The binder covers a largely helical surface of a Rap1a immunity protein domain-containing protein from Comamonadaceae, where aromatic and small side chains lie between two arginines, next to a nonpolar loop.

Target sequence: MKVPRSTAAAAVAWLLVHAPGAQSASPAPPFDVAYRAWEVVTELARHYGDPTVSGECGKTFRPFVIPGLRRQTPQEQDVAAAACLQAARSACTNAKLRTPAEIAKKCEEFR

Starting design, a 93-residue minibinder: MKKKLSKEELAEIKEDAQAIAKELEKYVKENGKEEGKAYAKLAAALKEVVKAPEEDIQKLLDKAEKIVDKGKLKDERAKNFRFIKNTFELSRL

Backbone model:
């Protein structure tokens, strides 16, 4: 007999329903901070010729920046800001020794 | 050796430039000629981007950036402009 919805599975589902942190457990960074981080990652992308992180952030930010696209909730902005800042911190942390000093210094703001 | 944008990517850049130019013109109308002088120049430069062939867009965006820098524009309207400049440049990498 296979019962994938055993008592243990029901308890896990109950915890997931009562754990609101999955959506907004920690405060999102200010959008301006995430936007500045995106600009630094964009400088990295130009320098190394790899637009992957900066391009993905740009797609996420476009609805909040370009006038008239759609109304954005504060929660949607918070999600975009958090995702992009995290990606930018990773890019800045992994930046290679050949990164120009002025870009590397700008990366320090996001630690 | 910059990569060419797809028709969709180019159209999106021009649509966004048009939207920003219209918002800048609204700002100038609401805030007057003196405060809005640099923003009016930026709007005009972005309207040139909307009409231009792809090979001219980088130069027009650089011209617009000089307007932003000379005017010391650092607000949301300047950020909107820098967003489309970054997007265009990244799309060509």
């Amino acid at each position: 007999m296979k019962v994938p919805r055993s008592t243990a599975a029901a308890a896990v589902a109950w915890l997931l329903v009562h754990a609101p942190g999955a959506q907004s457990a920690s405060p999102a960074p200010p959008f301006d901070v995430a936007y500045r981080a995106w600009e630094v990652v964009t400088e990295l992308a130009r320098h190394y010729g790899d637009p992957t992180v900066s391009g993905e952030c740009g797609k996420t930010f476009r609805p909040f920046v370009i006038p008239g696209l759609r109304r954005q909730t504060p929660q949607e902005q918070d999600v975009a800001a958090a995702a992009c800042l995290q990606a930018a911190r990773s890019a800045c942390t992994n930046a290679k020794l050949r990164t120009p000093a002025e870009i590397a210094k700008k990366c320090e703001e996001f630690r | 050796m910059k990569k060419k944008l797809s028709k969709e990517e180019l159209a999106e850049i021009k649509e966004d430039a048009q939207a920003i130019a219209k918002e800048l013109e609204k700002y100038v109308k609401e805030n007057g000629k003196e405060e809005g002088k640099a923003y009016a120049k930026l709007a005009a430069a972005l309207k040139e981007v909307v009409k231009a062939p792809e090979e001219d867009i980088q130069k027009l965006l650089d011209k617009a950036e000089k307007i932003v820098d000379k005017g010391k524009l650092k607000d949301e309207r300047a950020k909107n402009f820098r967003f489309i400049k970054n997007t265009f440049e990244l799309s060509r990498l």

All structures and effects on binding described here are computed, not measured. The binder meets the target mainly through its helices 1 and 4. Each candidate is made from the best design so far, the incumbent, and compared with it; mutations always refer to the binder.

For Y27F+N80Q, the predicted outcome is a gain of affinity, and both mutations are carried forward. On helix 4, N80 rests against target V65. Q80, one methylene longer, also reaches target P67 and hydrogen-bonds to the V65 backbone, while binder F83 loses a backbone hydrogen bond to target Y35. Position 27 makes no stable target contact in either form, so the reach of glutamine is the likelier cause, though it is not tested alone.

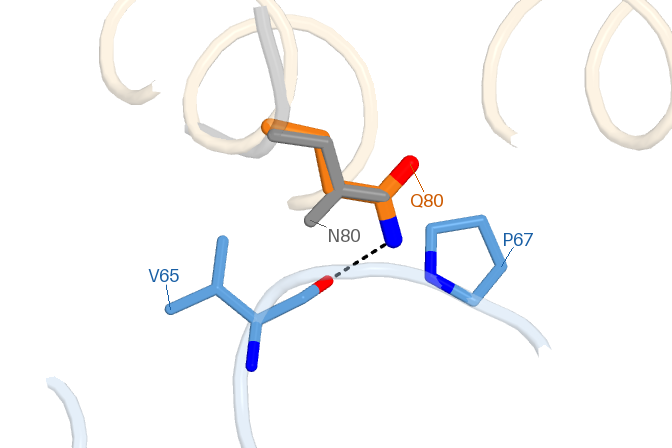
N80Q beside target V65 and P67, with the old side chain in gray, the new one in orange and target residues in blue. Dashes in these pictures mark polar contacts in a single prediction; the discussion ignores those that don't recur across predictions.

Modelled binding after E76S+L93E deteriorates sharply, and the incumbent stays. Position 76 is clear of the target before and after. L93, in the binder's terminal loop, lies against target G49 and P51, whereas E93 only grazes these residues and R46. A carboxylate is probably a poor substitute for leucine on this uncharged patch, even with an arginine nearby.

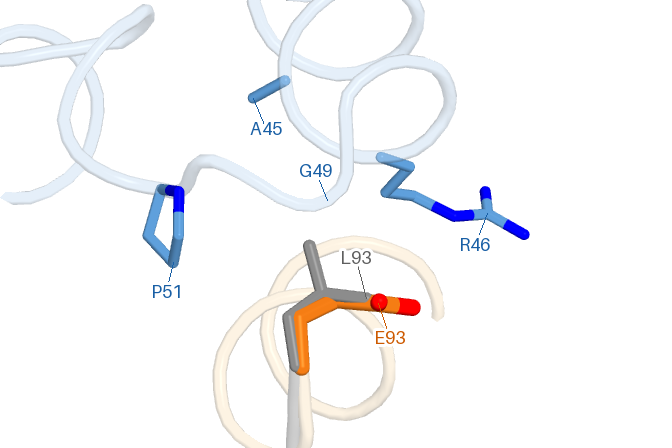
L93E with target A45, R46, G49 and P51.

L24I+Q80N appears to impair predicted binding and is discarded. Neither residue at position 24 engages the target. Restoring N80 keeps the contact with target V65 but gives up the backbone hydrogen bond and the contact with P67. This reversal strengthens the inference that the longer amide matters.

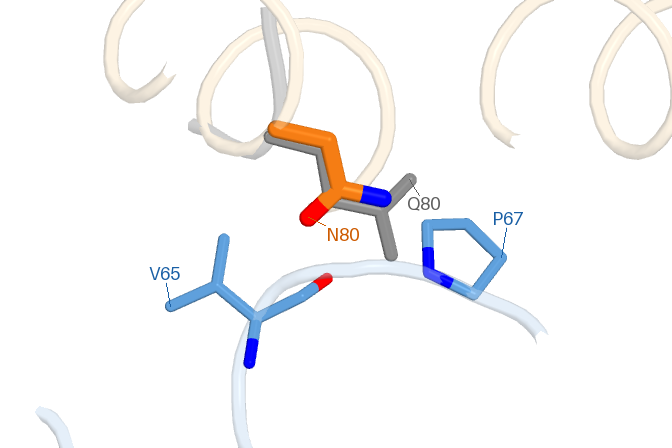
Q80N with target V65 and P67.

For F83V, a loss of affinity is predicted, so F83 is retained. Its ring projects from helix 4 among target W38, G58, R62 and V65. Valine keeps W38 but otherwise meets target P63 and F64, and the binder shifts, losing helix 1 packing against target R62, I66 and P67. The small, branched side chain seems unable to fill the space that seats the binder.

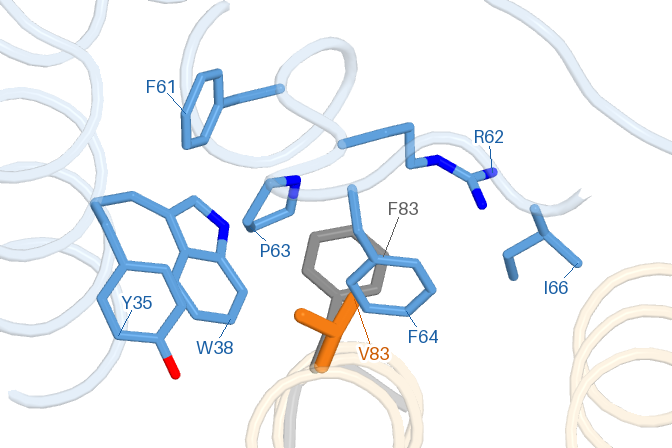
F83V among target Y35, W38, F61, R62, P63, F64 and I66.

Computed binding after E89S+L90D is much weaker, and the candidate is dropped. On helix 4, S89 loses the salt bridge that E89 makes with target R46. D90 forms its own bridge to that arginine and still touches target T42, but lacks leucine's contact with P51. The relocated charge apparently does not make up for the lost bridge and nonpolar packing, whose separate costs are unknown.

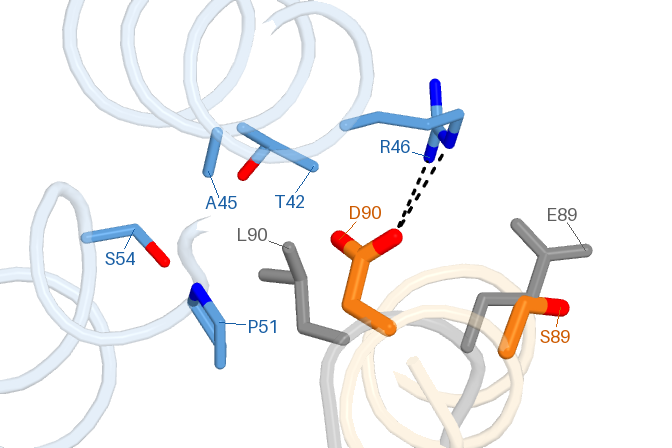
E89S+L90D with target T42, A45, R46, P51 and S54.

F83L appears to impair binding severely in the model and is rejected. Leucine touches target W38 and P63 but not G58, R62 or V65. Helix 1 suffers too, losing contacts that include the salt bridge from D16 to target R62. Hydrophobicity alone thus seems insufficient at position 83, where the size and flat shape of the ring probably count.

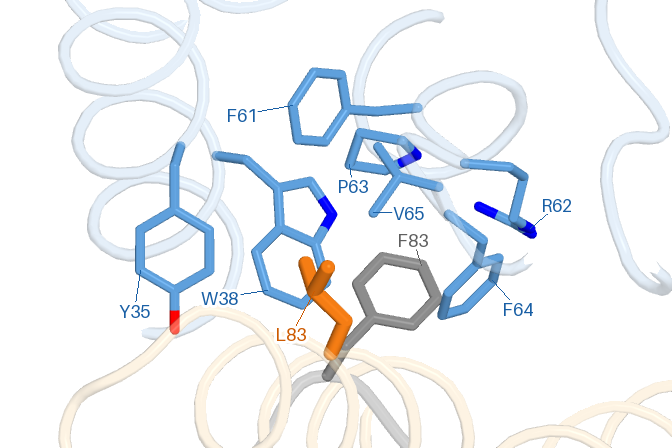
F83L among target Y35, W38 and F61 through V65.

For I84S+N86Q, the prediction is essentially no change in affinity, and the incumbent stands. Like N86, Q86 lies against target W38 and T42 and hydrogen-bonds to R46. S84 gives up only a marginal contact with target I66. Preserved amide chemistry and a peripheral loss are consistent with the neutral result.

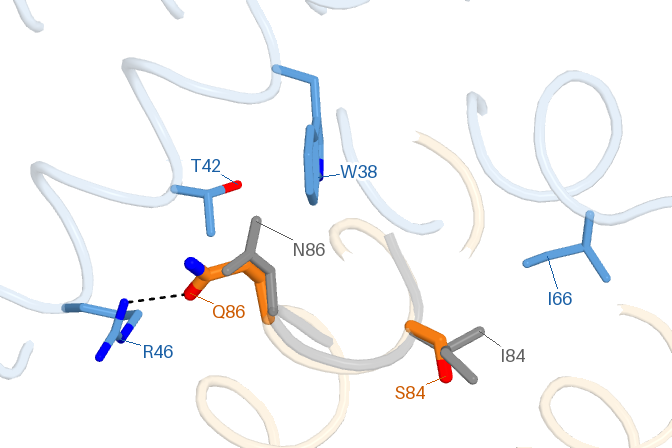
I84S+N86Q with target W38, T42, R46 and I66.

Predicted binding after I20R+I84H falls steeply, and neither mutation is kept. I20 on helix 1 covers target I66 and P67, while R20 merely brushes F64 and V65 of the target. H84 makes no lasting contact, and binder E12 and D16 both lose their salt bridges to target R62. A long cation plausibly fits the nonpolar loop badly, although the histidine may contribute.

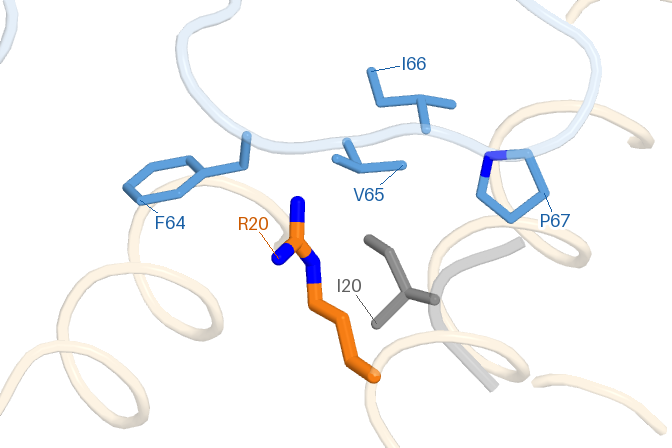
I20R with target F64, V65, I66 and P67.

E12Y+I84E appears to weaken modelled binding greatly and is set aside. Y12 on helix 1 still lies along target R62 but cannot pair with its charge, and E84 loses the light contact with target I66. The binder moves, breaking the bridge from its D16 to target R62 and pulling its I20 and E23 off target P67. Either mutation could drive this rearrangement.

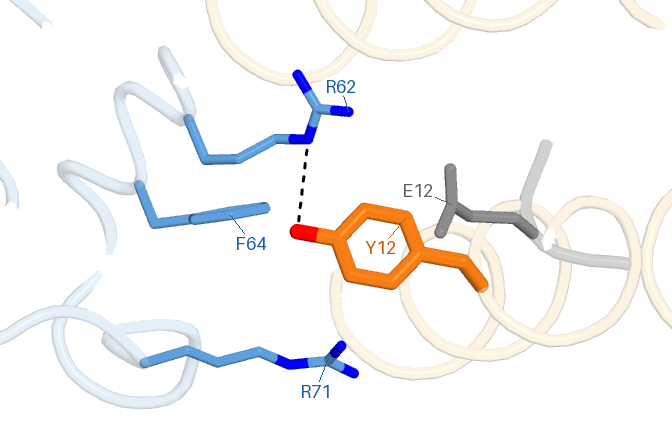
E12Y with target R62, F64 and R71.

For E89D, predicted affinity is about the same, so E89 remains. Aspartate preserves the salt bridge to target R46 and also packs against it. The flexible arginine seems to accommodate an acid of either length.

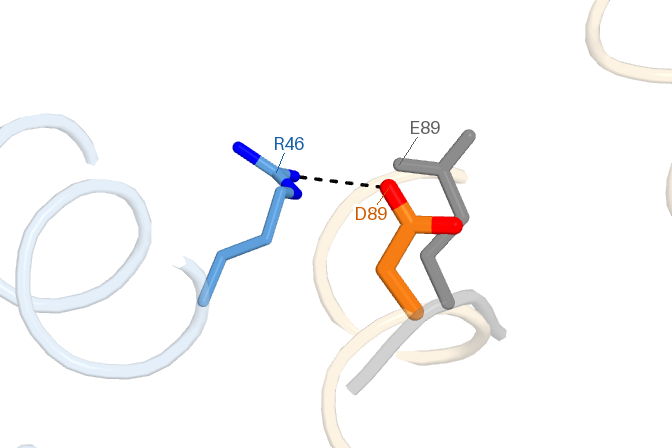
E89D with target R46.

Computed binding after E23W deteriorates markedly, leaving the incumbent in place. Glutamate and tryptophan at this helix 1 position both rest on target P67, so the contacts do not explain the loss.

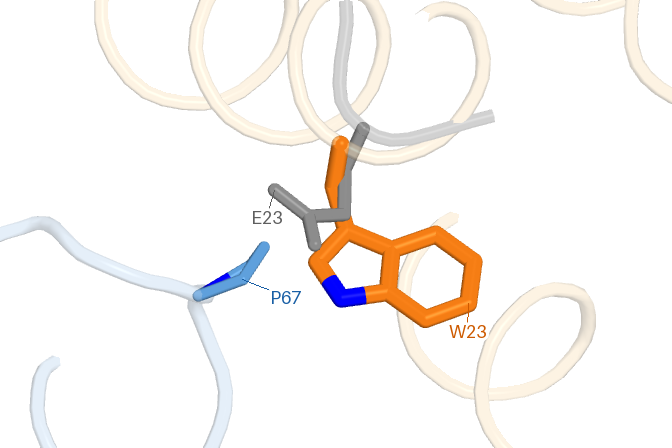
E23W with target P67.

N86D appears to improve predicted binding, and this candidate becomes the incumbent. Aspartate keeps the packing against target W38 and T42 and turns the hydrogen bond with R46 into a salt bridge. Binder L90 also gains contact with target W38. Adding a complementary charge with little change of shape may supply the benefit, though it need not be the only way to suit this site.

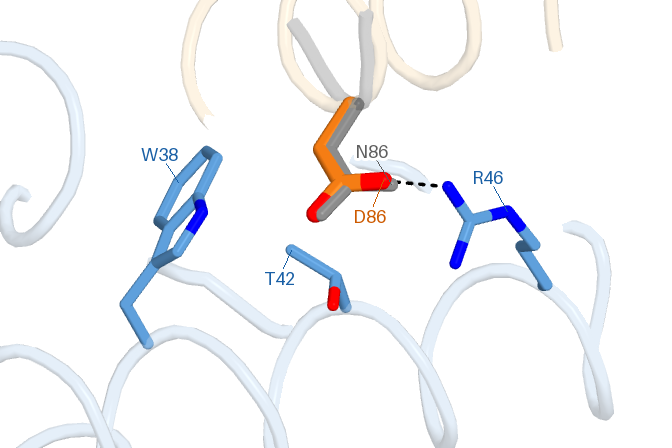
N86D with target W38, T42 and R46.

For E12W+I20W, a large loss of affinity is predicted, and the pair is discarded. W12 touches target K59 and R62 but forfeits the salt bridge, and W20 keeps target P67 while losing I66. New helix 1 contacts with target G68 and L69 do not rescue the design, which suggests that bulk is no replacement for matched charge and shape.

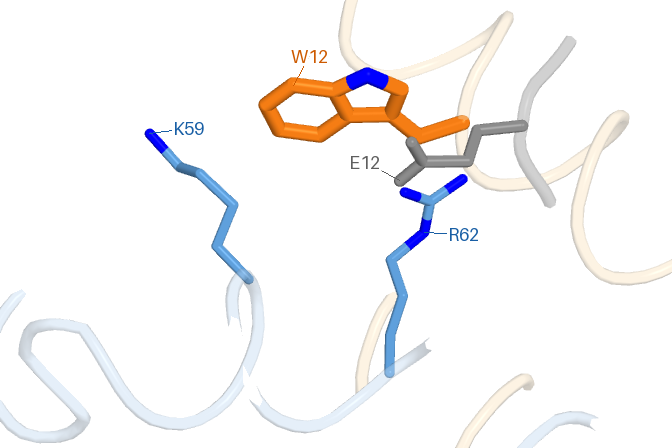
E12W with target K59 and R62.

Modelled binding after F83Y worsens, and phenylalanine stays. Tyrosine retains the contacts with target W38, F61, R62, V65 and I66, and exchanges packing against G58 for a hydrogen bond to its backbone. That bond may not repay the cost of stripping water from the hydroxyl. Together with valine and leucine, this points to a site closely fitted to an unsubstituted ring.

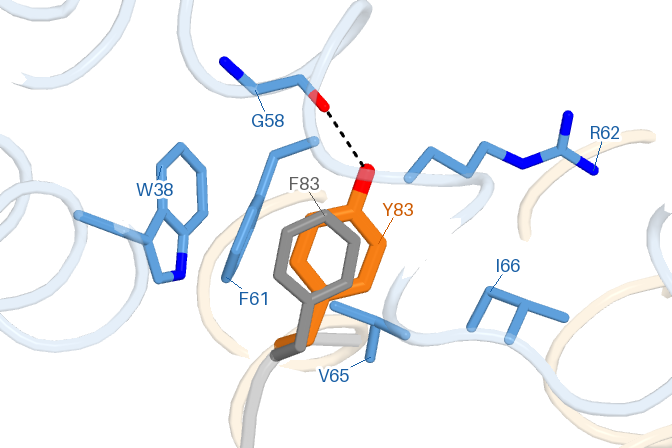
F83Y among target W38, G58, F61, R62, V65 and I66.

A19W+L90M appears to impair computed binding strongly and is not adopted. W19 on helix 1 presses against target I66 and P67, which alanine scarcely reaches, while binder I20, E23 and Q80 all lose contact with P67. M90 keeps target T42 but trades W38 for R46, P51 and S54. Tryptophan may crowd its neighbours off the loop, but its effect cannot be separated from that of methionine.

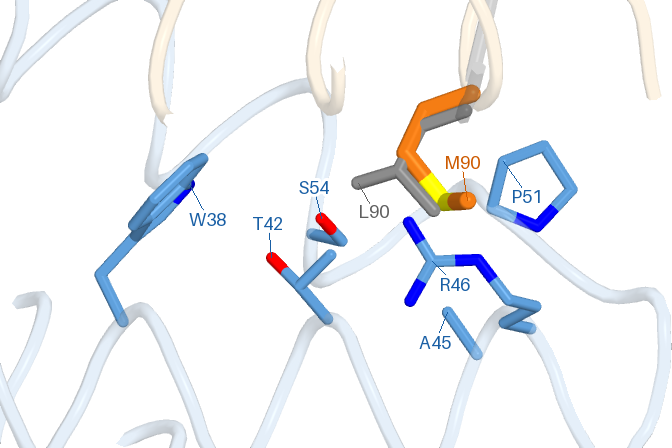
L90M with target W38, T42, A45, R46, P51 and S54.

For D16H, the expected outcome is lower affinity, and the incumbent holds. Histidine still touches target I66 and packs against R62, but offers that arginine a hydrogen bond in place of a salt bridge. Packing of binder E12 on target R62 and of binder I20 on target I66 also disappears. This part of helix 1 probably benefits from a negative charge.

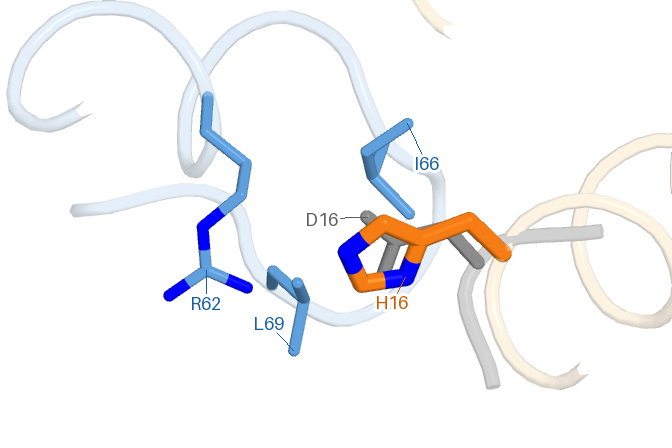
D16H with target R62, I66 and L69.

Predicted binding after K74S+D86G improves, and both mutations are kept. Loop position 74 has no persistent target contact with either side chain. G86 loses the salt bridge to target R46 and only skims W38 and T42, and binder I20, F83 and L90 each shed some packing. The contacts do not account for the gain, and neither mutation can be credited alone, but the bridge from position 86 is evidently dispensable in this combination.

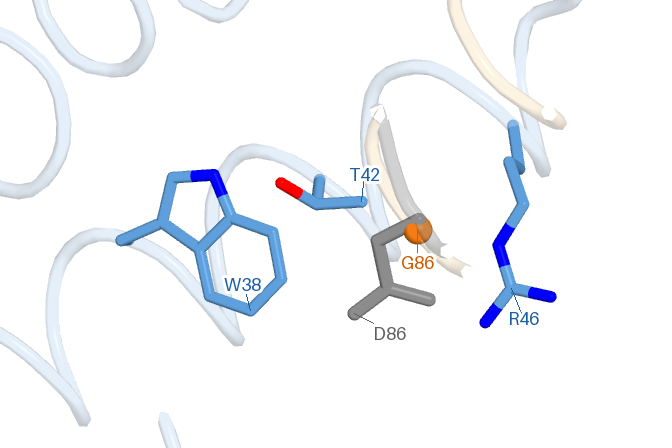
D86G with target W38, T42 and R46.

The best design overall carries Y27F+K74S+N80Q+N86G relative to the start. It is predicted to bind far better than the starting design, and its interface is modelled with confidence.

Final sequence: MKKKLSKEELAEIKEDAQAIAKELEKFVKENGKEEGKAYAKLAAALKEVVKAPEEDIQKLLDKAEKIVDKGKLSDERAKQFRFIKGTFELSRL

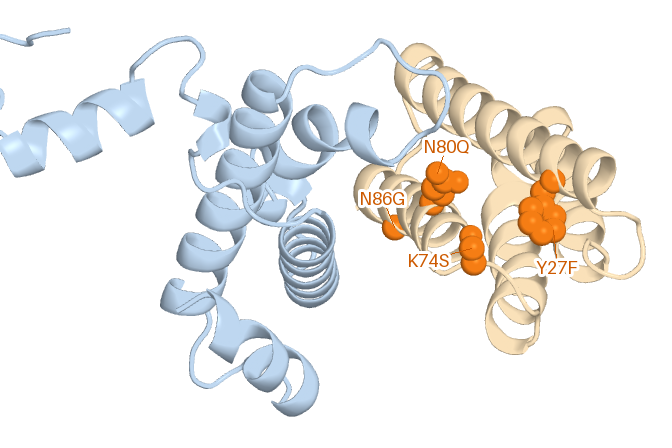
The final complex, with the target in pale blue, the binder in pale orange and side chains that differ from the start as orange spheres.

Against this target, the predictions favor a nonpolar centre flanked by acids. Binder position 83 is best as phenylalanine, seated among target W38, G58, R62, V65 and I66, and glutamine at 80 reaches the target's V65 backbone and P67. Acids at binder 12 and 16 pair with target R62, and either acid at 89 pairs with target R46. Binder I20 and E23 cover target P67, while L90 and L93 cover the target patch from T42 to P51. Binder K79 pairs with target D32 and contacts Y35, but is never varied. Position 86 is more permissive: aspartate outperforms asparagine, and glycine does better still when accompanied by K74S.

The predictions disfavor valine, leucine or tyrosine at binder position 83, histidine at 16 and tryptophan at 23. On the less direct evidence of paired mutations, they also argue against removing the acid at 12 or 89, placing a charge at 20, 90 or 93, and putting tryptophan at 12, 19 or 20.